Interviewer: The target is a DUF6894 domain-containing protein from Sphingomonas: MPAYRFRLCTPDHHPHTAERRELPDLRQALIAGHSLARALLRHRNGRTPVRGSLDIEDDGDQPVARILLADLARQLS

The starting nanobody, numbered sequentially along its chain, is: QVQLVETGGGLVQPGGSLRLSCTASGYTSSDVLMNWVRQAPGKGLEWLSGIWVLLNSPYYVDSVKGRFTISRDNAKNTLYLQMNSLQPDDTAVYFCARDDPNTPYPEYDYWGQGTQVTVSS

The two are predicted to dock like this:
């Protein structure tokens, strides 16, 4: 089963722990990543500026997706 | 209710190109992943490419990177797949399909009827 890592990256370059999930393919990783990004936006209560990205990496630590949180928040509002 | 209709399939020689279109109608949402999926004769479904409509972010399986390009025309609610350097093993029925990330189980919720692509001399 392929594994993917979902990492919150912020402008302060503070290291964030990546969530690891075993998912069957890239399609499922994309869906999981966008769902997680939406959950992060809901928990901020709309009061904090959204800065950074949710990055998805494969088993080889290769970046496969980057979800810019400010762009997602703007499109959803 | 969403309807998806694929067009643009046909017969093409090896090395040739085709552009597939998928037009969405009915109630549509921009918070979705739109996909191209194919089924070769006697085979299962193969996901090829998807695009997040909100972010206009395309993704591909490795086997089609560099040959296929997914894109969208937002004004026409139309998804495209430009296919170059086609080979006989690309012969399949091609479907567009939608994922809604807001469901508990990410499954395709709408499909088109498909368009046949045949690559043969």
């Amino acid at each position: 089963m392929p594994a993917y890592r979902f990492r919150l990256c912020t402008p302060d370059h503070h290291p964030h722990t990546a969530e690891r999930r075993e998912l069957p393919d890239l399609r499922q990783a994309l869906i999981a990543g966008h769902s997680l990004a939406r959950a992060l936006l809901r928990h901020r209560n709309g009061r904090t500026p959204v800065r950074g990205s949710l990055d998805i990496e494969d088993d080889g630590d290769q970046p496969v997706a980057r979800i810019l949180l400010a762009d997602l928040a703007r499109q959803l509002s | 209710q969403v309807q998806l209709v694929e067009t643009g399939g046909g017969l093409v020689q090896p090395g040739g190109s085709l552009r597939l279109s998928c037009t969405a109608s009915g109630y549509t949402s921009s918070d979705v992943l739109m996909n191209w999926v194919r089924q070769a004769p006697g085979k299962g479904l193969e996901w090829l490419s998807g695009i997040w409509v909100l972010l206009n972010s395309p993704y591909y399986v490795d086997s089609v990177k560099g040959r296929f390009t997914i894109s969208r025309d937002n004004a026409k609610n139309t998804l495209y797949l430009q296919m170059n350097s086609l080979q006989p093993d690309d012969t399949a029925v091609y479907f567009c399909a939608r994922d809604d990330p807001n469901t508990p189980y990410p499954e395709y919720d709408y499909w088109g009827q498909g368009t046949q692509v045949t690559v043969s001399s």

Designer: All structures and binding changes here are computed predictions, not measurements.

Interviewer: Does mutating tyrosine 105 to serine, in CDR3, make the nanobody bind more tightly?

Designer: Yes, more tightly, by prediction, so Ser105 stays. The tyrosine has no stable contact, whereas serine makes a backbone hydrogen bond with target Gln28. That may outweigh the packing lost between binder Pro106 and target Ile31.

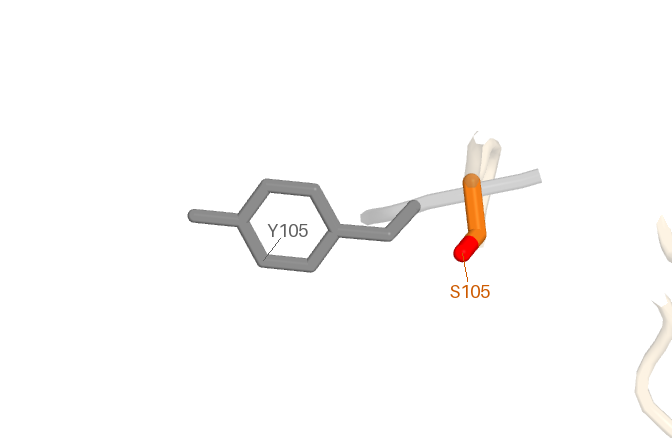
Tyrosine 105 to serine, with the old side chain gray and the new one orange; target residues, blue elsewhere, are too distant to appear. Each close-up shows one of several predicted models, with close polar atoms joined by dashes; the text goes by what most predictions agree on, which may be fewer bonds.

Interviewer: What do leucine 54 to phenylalanine and tyrosine 59 to methionine, both in CDR2, do to binding?

Designer: They greatly impair predicted binding. Leu54 normally rests against target Gln75 and Leu76, and Tyr59 against target Leu30 and Ala65. The variant cannot be placed reliably on the target, and neither mutation can be blamed alone.

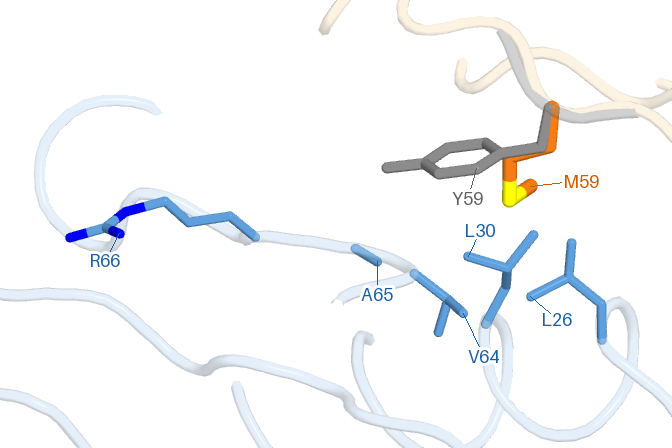
Tyrosine 59 to methionine, overlaid on the earlier pose, near target Leu30 and Ala65.

Interviewer: Does leucine 54 to isoleucine give the target a stronger partner than the best design so far?

Designer: No, an about equivalent one is predicted, so Leu54 remains. Both isomers lie against target Gln75 and Leu76, suggesting that this helical patch accepts either branching pattern.

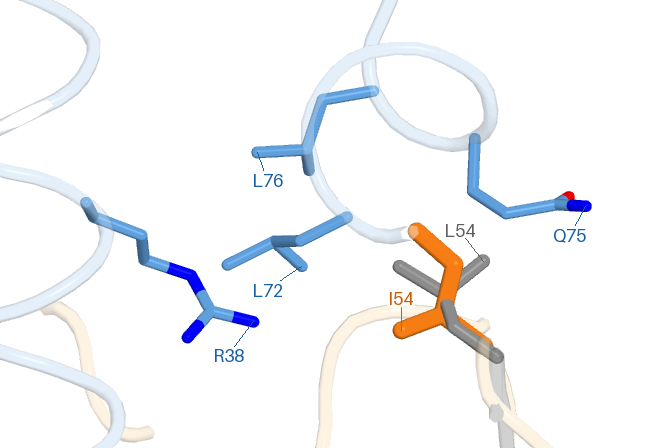
Leucine 54 to isoleucine, with target Arg38, Leu72, Gln75 and Leu76.

Interviewer: Does tyrosine 59 to valine damage binding?

Designer: It does; predicted binding suffers badly, and no dependable binding arrangement emerges. Valine is probably too short to replace the ring against target Leu30, on a helix, and Ala65, on a strand.

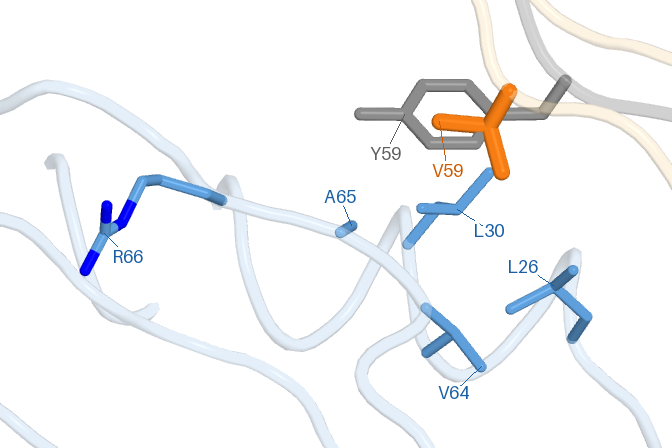
Tyrosine 59 to valine, with target Leu26, Leu30, Val64, Ala65 and Arg66.

Interviewer: With leucine 55 to tyrosine and tyrosine 59 to isoleucine, both in CDR2, is binding tighter?

Designer: No, it is predicted to be far weaker, with the binder's placement uncertain. Tyrosine might crowd target Asp71 and Leu72, where Leu55 fits, but position 59 also loses its ring again, so the effects cannot be separated.

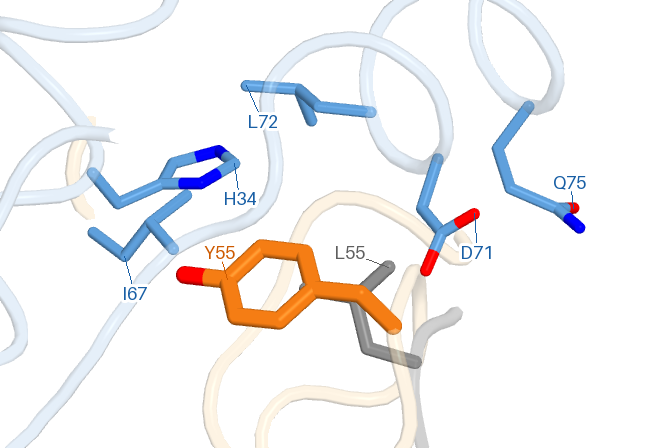
Leucine 55 to tyrosine, near target Asp71, Leu72 and Gln75.

Interviewer: How does proline 104 to aspartate, in CDR3, affect binding?

Designer: It impairs modelled binding. Proline sits against target Ile31, while aspartate finds no lasting contact. A charged group probably suits that hydrophobic spot poorly, although binder Leu33 now reaches Ile31.

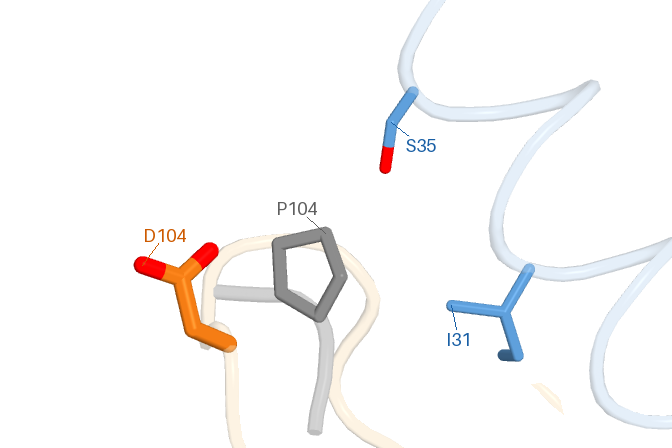
Proline 104 to aspartate, with target Ile31 and Ser35.

Interviewer: Does glutamate 107 to tryptophan, also in CDR3, make a stronger partner?

Designer: No, a much weaker one is predicted. Either side chain only grazes target Arg27, so the contacts don't explain it. Losing negative charge near that arginine is one possibility.

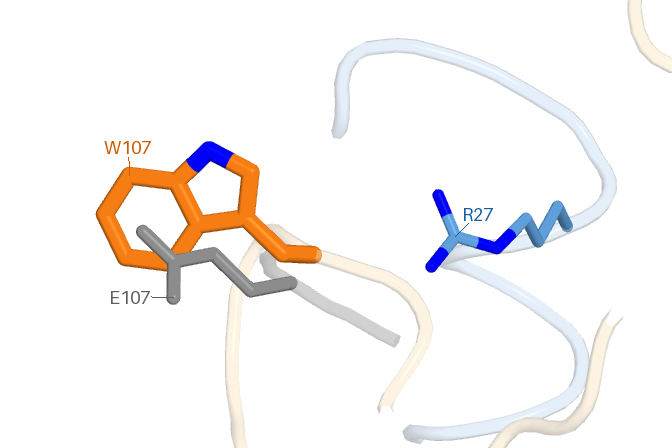
Glutamate 107 to tryptophan, with target Arg27.

Interviewer: Is tryptophan 52 to phenylalanine, in CDR2, damaging?

Designer: It isn't; predicted binding improves, and Phe52 is carried forward. It keeps the packing against target Leu30 and His34 while giving up the hydrogen bond to His34. Binder Leu33 also gains contact with target Ile31, so the smaller ring may let the surfaces settle together.

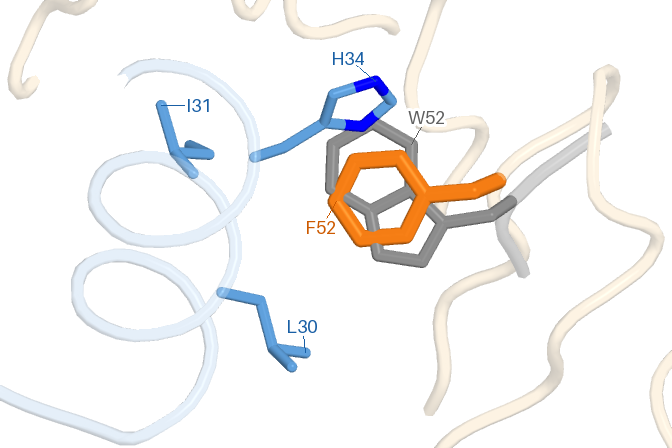
Tryptophan 52 to phenylalanine, with target Leu30, Ile31 and His34.

Interviewer: Does phenylalanine 52 to tryptophan, with tyrosine 108 to glutamate in CDR3, tighten binding?

Designer: No, computed binding is far weaker, with no reliable placement. The earlier Trp52 design has a defined pose and differs only at 108, which points to the glutamate. Tyr108 lies against target Arg27, and an opposite charge apparently cannot replace that ring.

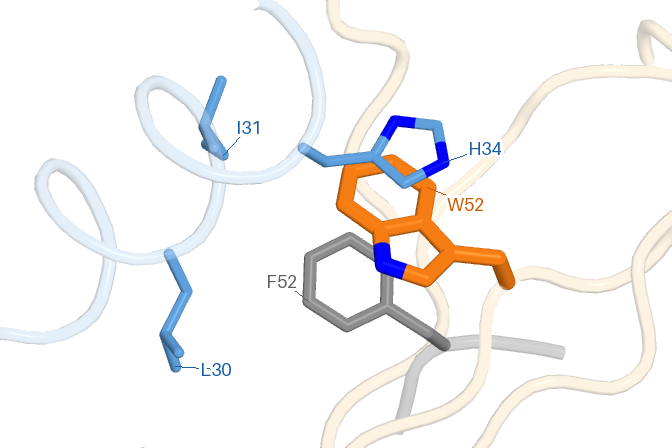
Phenylalanine 52 to tryptophan, with target Leu30, Ile31 and His34.

Interviewer: What about proline 101 to leucine with proline 104 to glycine, both in CDR3?

Designer: They improve predicted binding, and both join the best design so far. Pro101 only skims target Ile31, His34 and Ser35, whereas leucine packs against Ile31 and His34, plausibly covering more hydrophobic surface. Glycine gives up most of position 104's contact with Ile31. Binder Asp31 gains a hydrogen bond to target His34, the backbone bond to target Gln28 passes from binder Ser105 to Pro106, and binder Leu33 eases off Ile31. Neither mutation earns the credit alone.

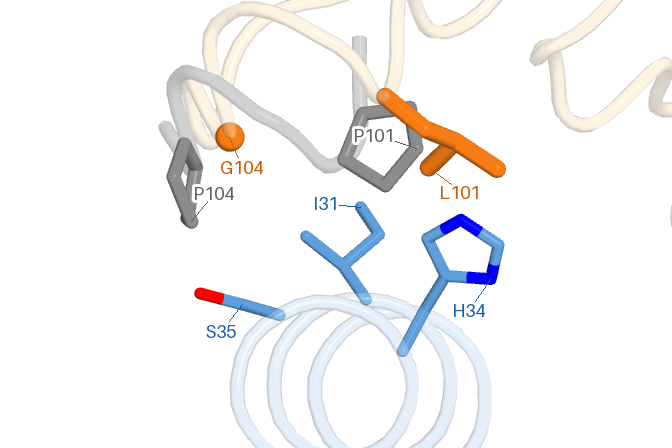
Proline 101 to leucine and proline 104 to glycine, with target Ile31, His34 and Ser35.

Interviewer: Do leucine 55 to valine and tyrosine 108 to glutamine give the target a stronger partner?

Designer: No, a far weaker one, by prediction. Val55 still meets target Asp71 and Leu72, and Gln108 still meets target Arg27, so the contacts offer no clear cause. The smaller side chains may cover those partners less fully.

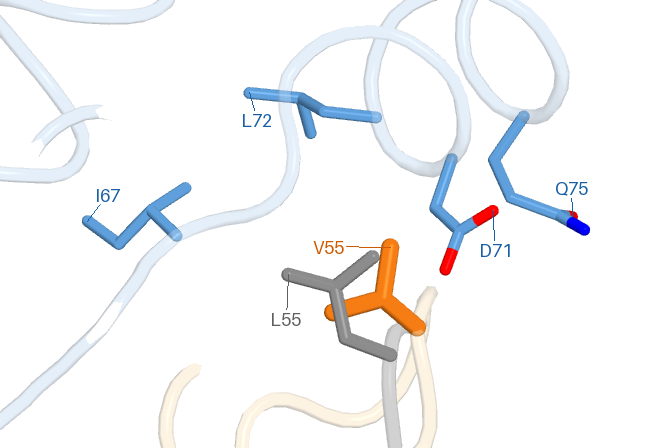
Leucine 55 to valine, with target Ile67, Asp71, Leu72 and Gln75.

Interviewer: Do leucine 33 to methionine, in CDR1, and aspartate 99 to glutamate, in CDR3, damage binding?

Designer: They do; predicted binding suffers greatly. Position 33 stays at the edge of contact, and Glu99 keeps the salt bridge to target Arg27 and packing against Ile31. However, binder Asp31, Asn102 and Pro106 lose hydrogen bonds to target His34, Arg38 and Gln28 respectively, with Pro106 packing there instead. The longer side chains may displace the loops.

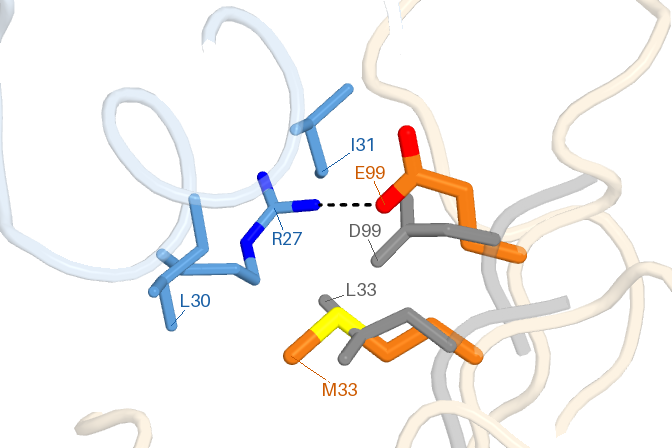
Leucine 33 to methionine and aspartate 99 to glutamate, with target Arg27, Leu30 and Ile31.

Interviewer: Does aspartate 109 to serine, in CDR3, make binding tighter?

Designer: No, less tight in the prediction. Neither residue touches the target consistently, so the effect may be indirect. Binder Asn102 loses its hydrogen bond to target Arg38, although binder Tyr59 gains one to the backbone of target Arg66.

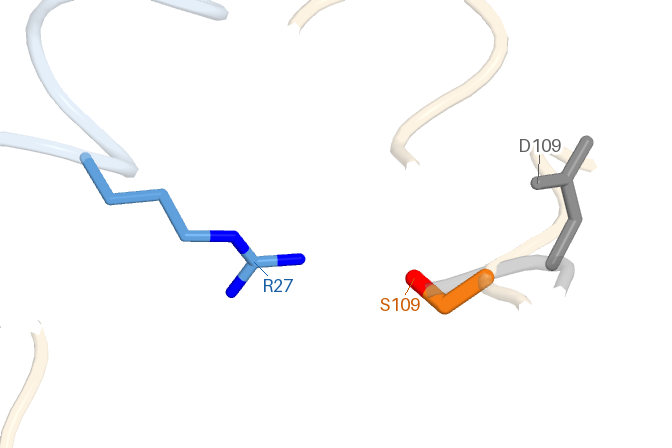
Aspartate 109 to serine, with target Arg27.

Interviewer: What do phenylalanine 52 to leucine and aspartate 99 to asparagine do?

Designer: They have essentially no predicted effect, and neither is kept. Leu52 loses target Leu30 and only brushes His34, while Asn99 trades the salt bridge with target Arg27 for a hydrogen bond. Among other shifts, binder Leu33 gains packing against target Arg27 and Ile31, which may compensate.

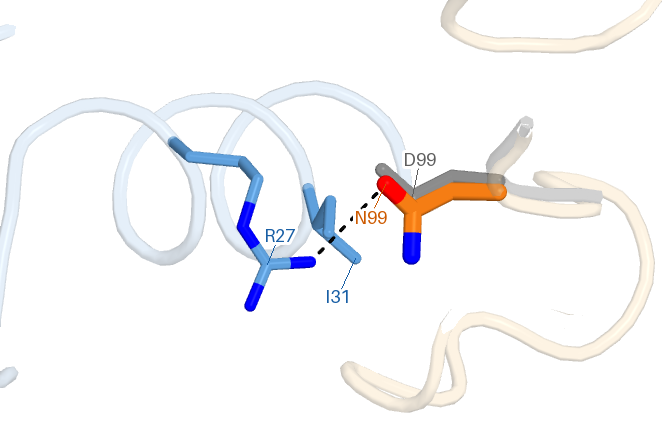
Aspartate 99 to asparagine, with target Arg27 and Ile31.

Interviewer: Does tyrosine 59 to phenylalanine make a stronger partner?

Designer: No, a comparable one is predicted, so Tyr59 stays. Both rings cover target Leu30 and Ala65. Given the poor rounds involving methionine, valine and isoleucine here, the ring seems to matter more than the hydroxyl.

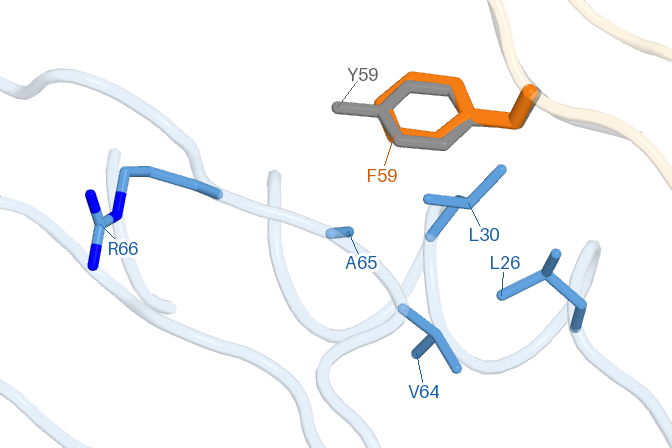
Tyrosine 59 to phenylalanine, near target Leu30, Ala65 and Arg66.

Interviewer: Do proline 58 to isoleucine, in CDR2, and glycine 104 to proline harm binding?

Designer: They don't; modelled binding holds about steady, and neither is adopted. Position 58 makes no stable contact either way, and Pro104, like glycine, only grazes target Ile31. This hints that Leu101 matters more than Gly104, though the accompanying mutation leaves doubt.

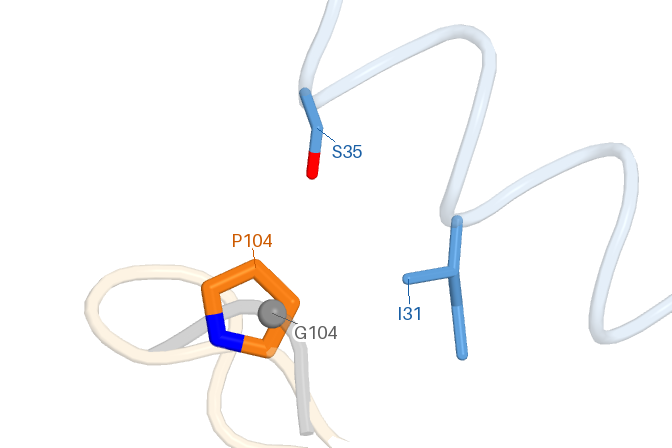
Glycine 104 to proline, with target Ile31 and Ser35.

Interviewer: With aspartate 99 to glutamate alone, does the nanobody bind more tightly?

Designer: No, it is expected to bind less tightly. Contacts with target Arg27 and Ile31 persist, but binder Pro106 loses its backbone bond to target Gln28. That bond also disappears in the Asn99 round without net cost, so glutamate's extra length may be the problem. The larger drop with Met33 present suggests methionine adds its own penalty.

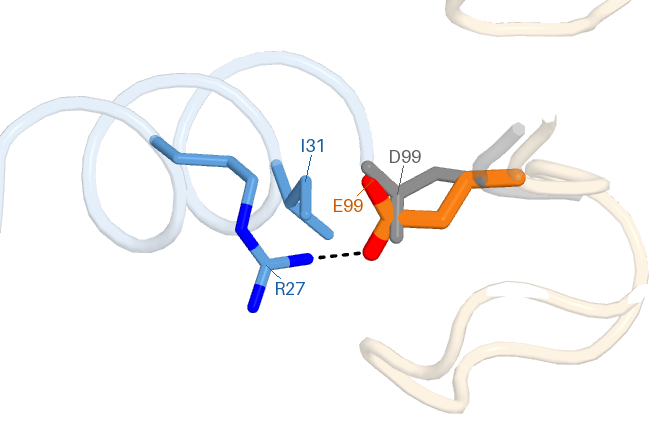
Aspartate 99 to glutamate, with target Arg27 and Ile31.

Interviewer: Which design is best overall?

Designer: The one combining tryptophan 52 to phenylalanine, proline 101 to leucine, proline 104 to glycine and tyrosine 105 to serine. It is predicted to bind far better than the start, with a confidently modelled interface: QVQLVETGGGLVQPGGSLRLSCTASGYTSSDVLMNWVRQAPGKGLEWLSGIFVLLNSPYYVDSVKGRFTISRDNAKNTLYLQMNSLQPDDTAVYFCARDDLNTGSPEYDYWGQGTQVTVSS

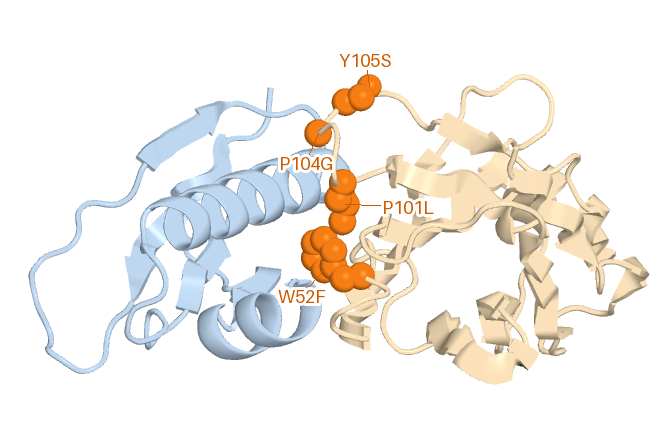
The final complex, with the target pale blue, the binder pale orange and side chains that differ from the start as orange spheres.

Interviewer: What does this target want from a binder?

Designer: The predictions favor well-fitted hydrophobic side chains over target Leu30, Ile31 and His34: an aromatic ring at binder position 59, phenylalanine over tryptophan at 52, and probably leucine at 101. Binder Leu55, with leucine or isoleucine at 54, covers the target's helical stretch from Asp71 to Leu76.

Around target Arg27, they favor binder Tyr108 and a short polar residue at 99, alongside framework Trp47. Serine is preferred to tyrosine at 105, beside Pro106, whose backbone bonds to target Arg27 and Gln28. Binder Asp31 and Asn102 engage target Arg38.

They disfavor losing the rings at 59 or 108, glutamate at 99 and aspartate at 104. Tryptophan at 107 and serine at 109 also fare poorly, even though the acidic residues they replace make little or no direct contact.